Researcher: The target is the DUF6714 family protein from Ideonella azotifigens: MPDPIEGILHDPKCPECSELVNDLQSTPCCVGGELIRKLYQELSHLSATGWMWILPIYLRYCLSDEAIYNRFETEFLIFNLSPNEIFKGDVRGRLAFITDDQLQVLIDLLIWLHSDEYWEDRWGGRIMAGVDFLTKLKADRLA

The starting minibinder is: MSEEEKEKRRKSRLKLYKAILPKMKAPASREVLEEEIERLENGEDDPDTVIDKFRDKAIYAFENN

This is the structural model for those sequences.
């Protein structure tokens, strides 16, 4: 976990960000899945640094057998990667430190999720909107 | 699962993976699909490990940048 912990917050003065700090401080020895089960609804409160820290932990949990039974954590990942118009700037900010290779891996993962019968049926349109958003983000970086 | 059902599933998966392969841009993602397509074309398929392979490649990209 990054130090100082306040560096992972999108806005340290926001009350919801204060709750995130309290959650992280109350679970400092949590590993992988337990951490994600506590934090998945709070991904929008993380800074770019926070996202770089959490993403590998999040990905390890979201694609596990354990996560398949609940599936909420994967849904929130999809939602945070496929913003509606008013939140696109926020998501670009949270992804500011992600490399182009890492970004392409996320795009390909969303394409894989879209090929899955359950995820295509439930969130297929939202997943493909995320693919389009991240593809454009990657293309804009190269320009 | 009957042998007939296994063969139908294998063909369905092969068609799916061939359809999505051109959409995958990361070399790691393409490698996972190309390997699995080869196994399915040879009539050999282990249990559903493709998602595990994608997960491992994605995590590796974030842990080793």

Modeller: All structures here are computed, and each mutation's effect is inferred from those predictions rather than measured.

Researcher: The first step combines M24->I and I51->R in the binder. What happens?

Modeller: The pair is computed to be favorable and becomes the running best. In the binder's loop, I24 keeps methionine's contacts with target D108 and I111 but loses W112. On helix 3, R51 still packs against target L63 and W112, and adds contact with I68, a hydrogen bond to the L63 backbone and a salt bridge with D65. Arginine's long stem and charged tip plausibly suit this mixed surface, though either mutation could be responsible.

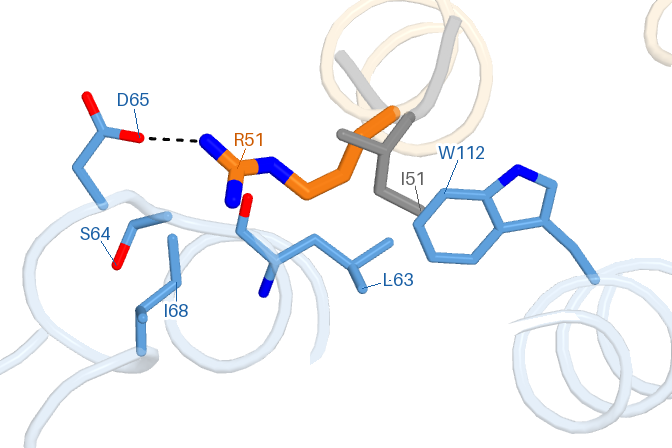
I51->R beside target L63, D65, I68 and W112, with the old side chain gray, the new one orange and target residues blue. Dashes in these pictures mark polar contacts in a single prediction; some don't hold up in repeat predictions, and the text doesn't count them.

Researcher: What about R55->A, a turn along helix 3?

Modeller: That is predicted to be very harmful. R55 lies against target L59, R60 and L63 and hydrogen-bonds to the L63 backbone. Alanine retains only the L63 packing. Binder F54 picks up contact with L63, but apparently cannot replace the arginine's reach.

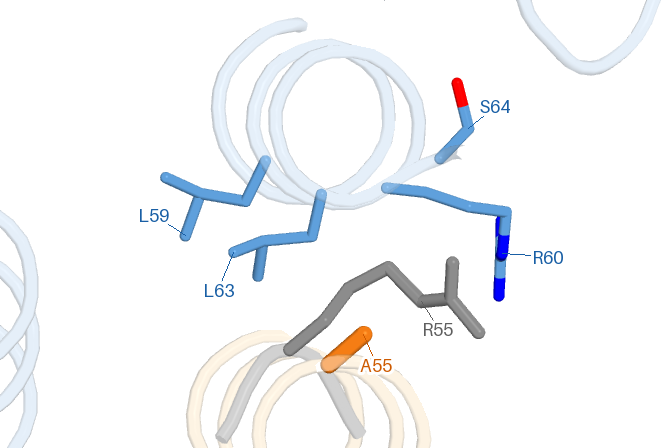
R55->A with target L59, R60, L63 and S64.

Researcher: And S29->L, on helix 2?

Modeller: This variant is expected to be a stronger binder, so L29 is carried forward. Serine touches only target D108, while leucine also reaches V105. Binder A58 gains target L109, and binder F62 trades M52 for V105. The likely benefit is fuller hydrophobic packing along this target helix.

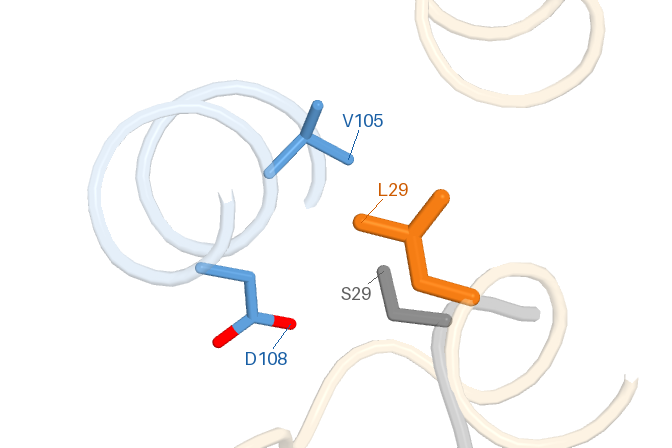
S29->L with target V105 and D108.

Researcher: Does D52->L on helix 3 change anything?

Modeller: It is predicted to be harmless but no improvement, so D52 stays. Both side chains only graze target L63, leaving leucine little to bury. Binder R55 loses its hydrogen bond to the L63 backbone without evident cost, which suggests that R55 offers more than that bond.

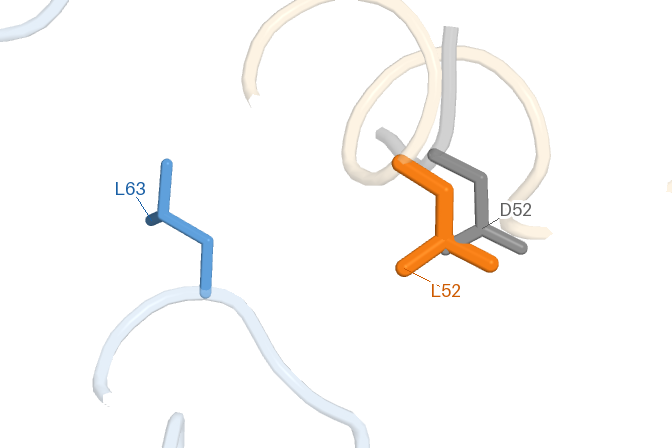
D52->L near target L63.

Researcher: How does F62->I fare, near the end of that helix?

Modeller: It is computed to be neutral and is not kept. F62 occupies a largely hydrophobic patch formed by target L55, P56, L59, I98, Q102, V105 and L106. Isoleucine loses L59 and I98, holds the rest and gains a backbone hydrogen bond with Q102. An aromatic ring seems dispensable here.

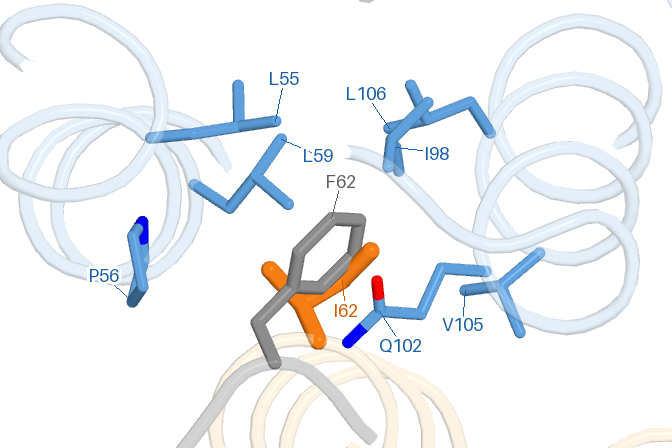
F62->I among target L55, P56, L59, I98, Q102, V105 and L106.

Researcher: Suppose K23->T comes together with F62->E.

Modeller: A far weaker binder is expected, with no reliable placement on the target. In the running best, K23 on helix 1 rests against target I111, which threonine may be too short to reach. Glutamate would put a charge into F62's hydrophobic patch. That burial is a plausible cause, but the mutations are not separated.

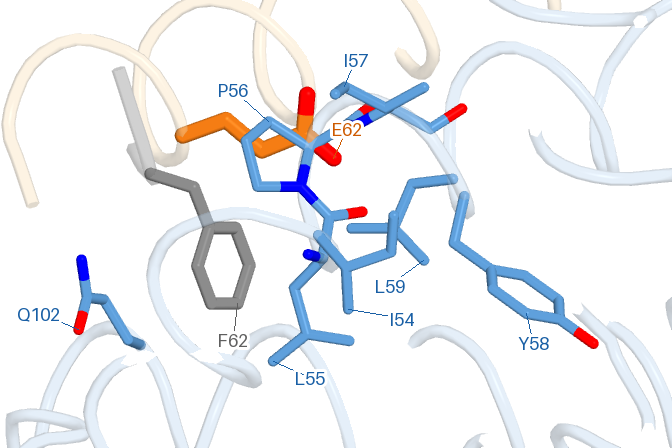
F62->E laid onto the earlier design's pose, with target L55, P56, L59 and Q102.

Researcher: What does F62->Y do?

Modeller: Tyrosine is predicted to be harmless, with no gain, and F62 remains. The ring keeps most of the patch, loses target V105 and adds a backbone hydrogen bond with Q102. Elsewhere, binder L33 gains target W112 while binder A58 loses L109. Such shifts may roughly cancel.

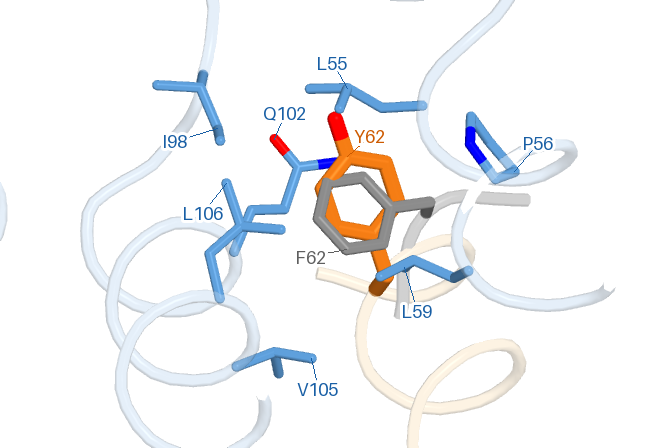
F62->Y among target L55, P56, L59, I98, Q102, V105 and L106.

Researcher: Next, L29->Q with A58->R?

Modeller: Together they are computed to be strongly unfavorable, and the docking becomes uncertain. L29 packs against target V105 and D108, and A58, on helix 3, against L109. Glutamine makes the first site polar, while arginine brings bulk and charge to the second. Either could disrupt the packing.

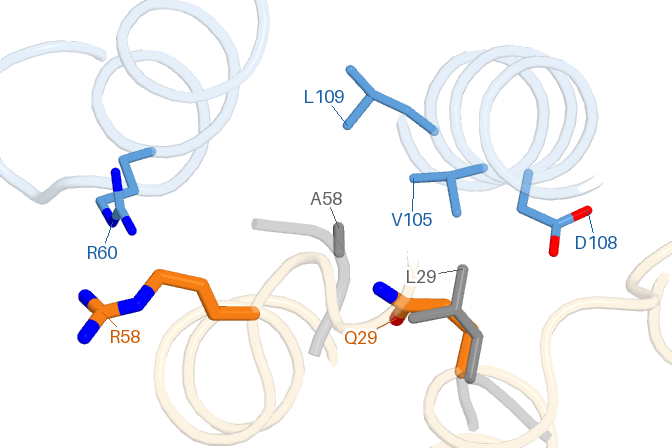
L29->Q and A58->R with target R60, V105, D108 and L109.

Researcher: How does R51->K compare with the running best?

Modeller: The swap is computed to be neutral, and arginine stays. Lysine still packs against target L63 but loses the hydrogen bond to its backbone and the salt bridge with D65. Those polar contacts therefore look less important than they first appeared. A long, positively charged side chain may be enough.

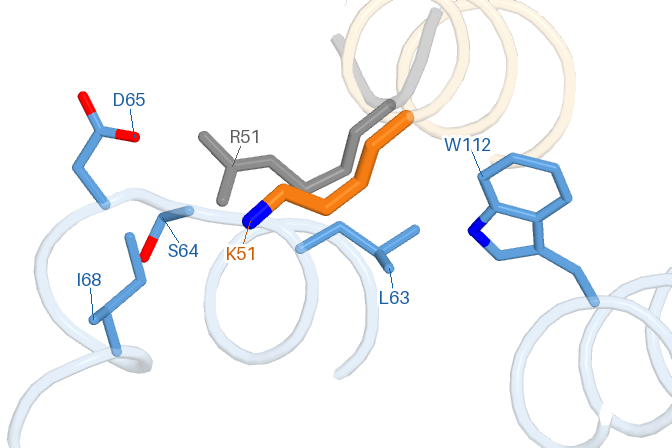
R51->K with target L63, S64, D65, I68 and W112.

Researcher: And L16->F, on helix 1?

Modeller: This is expected to be neither a stronger nor a weaker binder, so it is set aside. Leucine only brushes target S115, whereas phenylalanine packs against S115 and W112. Meanwhile binder L29 and A58 lose target V105 and L109, perhaps offsetting the ring's contribution.

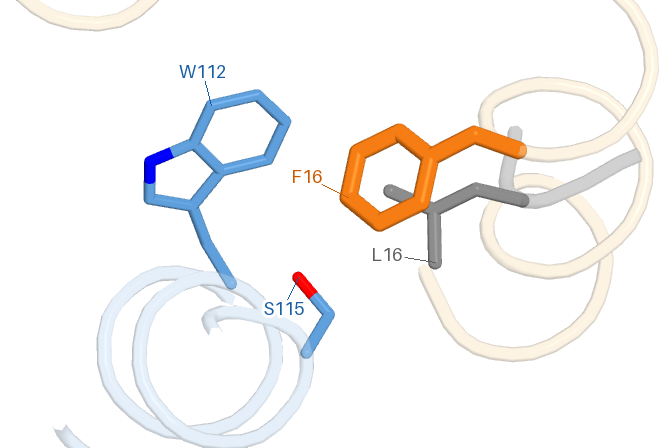
L16->F beside target W112 and S115.

Researcher: What comes of F62->R plus N65->T?

Modeller: The combination is predicted to be severely harmful and yields no dependable pose. In the running best, the binder's terminal N65 hydrogen-bonds to target Q102, and threonine might not. Arginine also introduces charge into the hydrophobic patch. Both charged replacements at 62 thus accompany large losses, though each has a partner mutation.

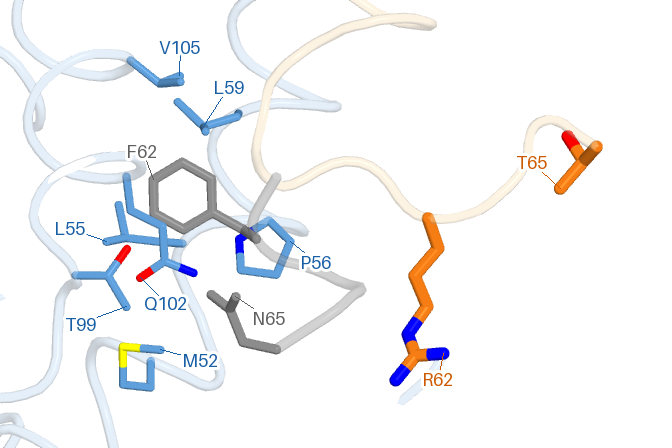
F62->R and N65->T laid onto the earlier design's pose, with target L55, P56, L59, Q102 and V105.

Researcher: What about F54->K by itself?

Modeller: Expect a much weaker binder, again without a trustworthy predicted pose. F54, on helix 3, packs against target W112. Lysine replaces a broad hydrophobic ring with a flexible, charged chain, probably spoiling that contact and perhaps the binder's own core.

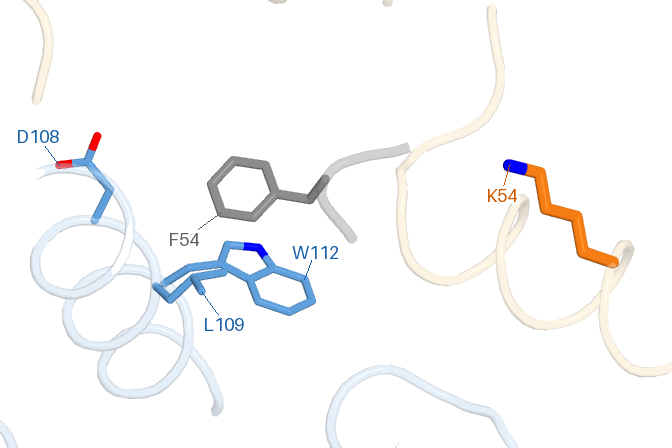
F54->K laid onto the earlier design's pose, with target D108, L109 and W112.

Researcher: Take I24->A together with R51->N.

Modeller: That step is computed to be highly unfavorable. A24 loses target I111 and scarcely reaches D108. N51 gives up target L63 and D65 and only skims W112. Shortening both side chains seems to strip packing from separate parts of the interface, though their shares of the loss are unknown.

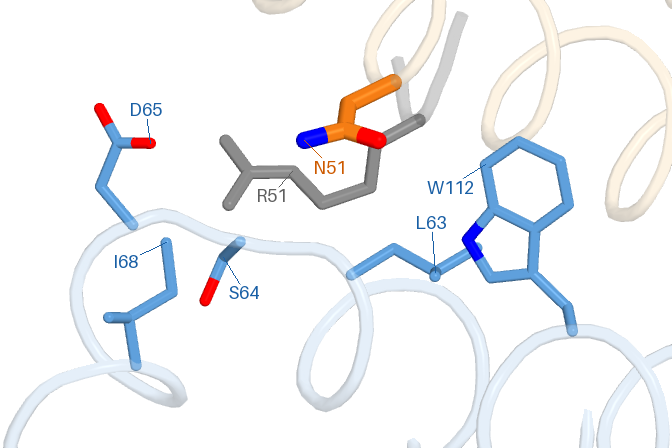
R51->N with target L63, S64, D65, I68 and W112.

Researcher: Back on helix 1, what does L16->R do?

Modeller: It is predicted to be helpful and joins the running best. Where leucine hardly meets target S115, arginine packs against S115 and E117, hydrogen-bonds to the S115 backbone and forms salt bridges with E117 and E120. Since phenylalanine brings no gain here, matching this acidic edge probably matters more than adding bulk.

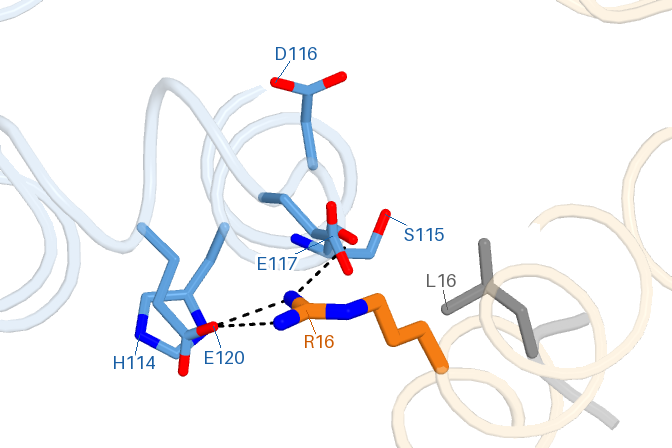
L16->R with target S115, E117 and E120.

Researcher: And I59->R, on helix 3?

Modeller: The prediction is that it is harmful. Binder I59 packs against target L59 and R60. Arginine loses L59 and brings its positive charge close to R60, so repulsion and lost packing are likely causes. Binder R55 also approaches R60, but its other contacts may compensate.

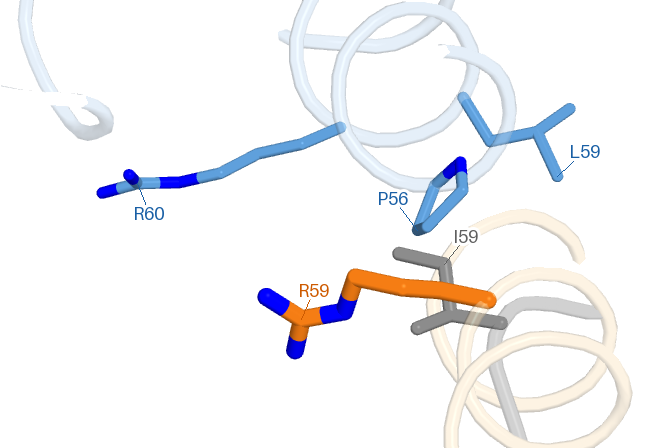
I59->R with target P56, L59 and R60.

Researcher: How about A58->F with F62->Y?

Modeller: These are computed to be unfavorable together. A58 now just grazes target V105, while F58 packs against L63, V105 and L109. Y62 keeps phenylalanine's contacts and adds a backbone hydrogen bond with Q102. However, binder L29 loses V105, and binder R51 loses its L63 hydrogen bond and D65 packing. Because Y62 alone is tolerated in an earlier design, crowding by F58 is the likelier explanation.

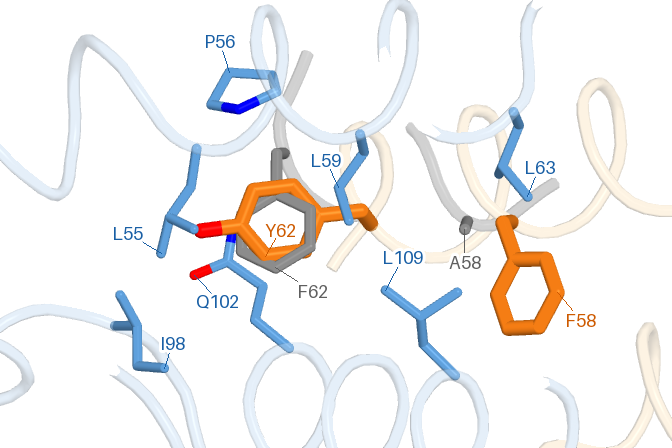
A58->F and F62->Y with target L55, P56, L59, L63, Q102 and L109.

Researcher: What happens with I24->D in the loop?

Modeller: A weaker binder is expected. Isoleucine packs against target D108 and I111, but aspartate makes no lasting contact, possibly because D108 repels it. Binder R16 also shifts toward target W112 and loses its salt bridges with E117 and E120, so the effect seems to spread beyond the loop.

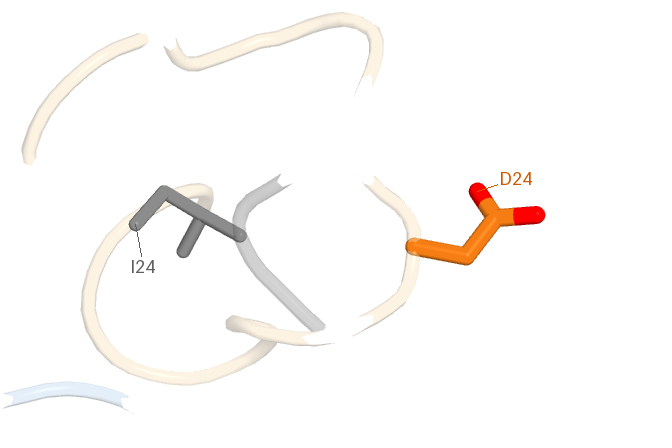
I24->D, with the old binder laid onto the new pose and no target residue close enough to draw.

Researcher: And A26->I together with N65->S?

Modeller: This pair is computed to be favorable and is kept. In the loop, I26 retains the backbone hydrogen bond with target D108 and adds packing against Q104 and V105. S65 touches target D101, where asparagine only skirts M52 and Q102. Binder Y17, L33 and V50 gain contact with target W112, although I20 loses it, L29 loses V105 and R16 loses its E117 salt bridge. Better packing may explain the gain, but neither mutation is isolated.

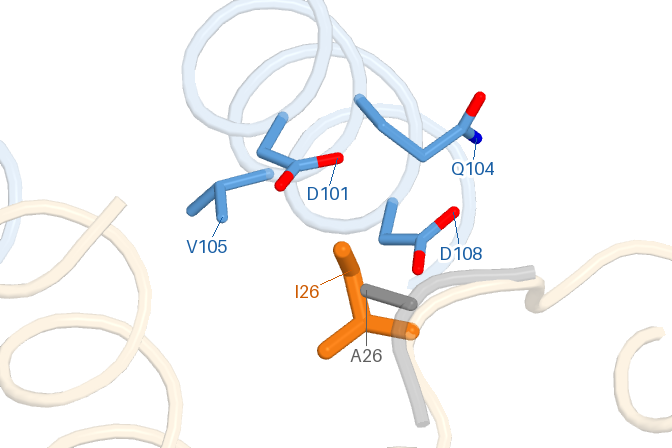
A26->I with target D101, Q104, V105 and D108.

Researcher: Which design is best overall?

Modeller: That last one, carrying L16->R, M24->I, A26->I, S29->L, I51->R and N65->S. It is expected to be a much stronger binder than the start, and its interface is confidently predicted.

Its sequence is: MSEEEKEKRRKSRLKRYKAILPKIKIPALREVLEEEIERLENGEDDPDTVRDKFRDKAIYAFENS

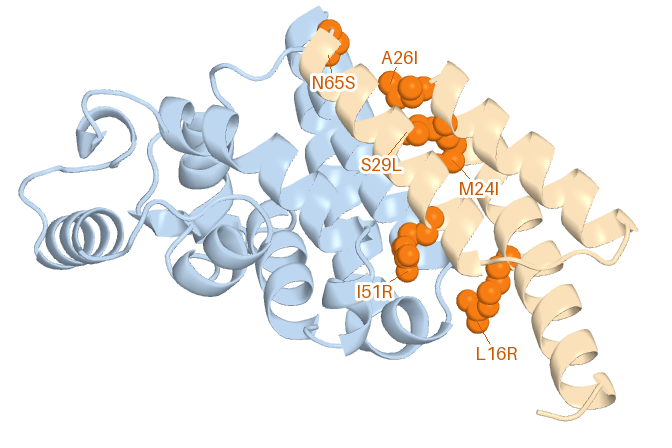
The whole final complex, with the target pale blue, the binder pale orange and side chains that differ from the start as orange spheres.

Researcher: What does this target want from a binder?

Modeller: The predictions favor a hydrophobic center with long, positively charged side chains at its edges. Keep binder F54 against target W112, and phenylalanine, tyrosine or isoleucine at binder 62 for the patch around target L55, P56 and L106. Aliphatic residues at binder 24, 26 and 29 suit the target helix from Q104 to I111, where the loop's backbone bonds to D108.

At the edges, they favor binder R55 across target L63, arginine or lysine at 51 near target D65, and R16 facing target E117 and E120. They argue against shortening binder 55, or placing lysine at 54, aspartate at 24 or arginine at 59. Less certainly, since the evidence comes from paired mutations, avoid charge at 62, bulk at 58 and short side chains at 24 and 51.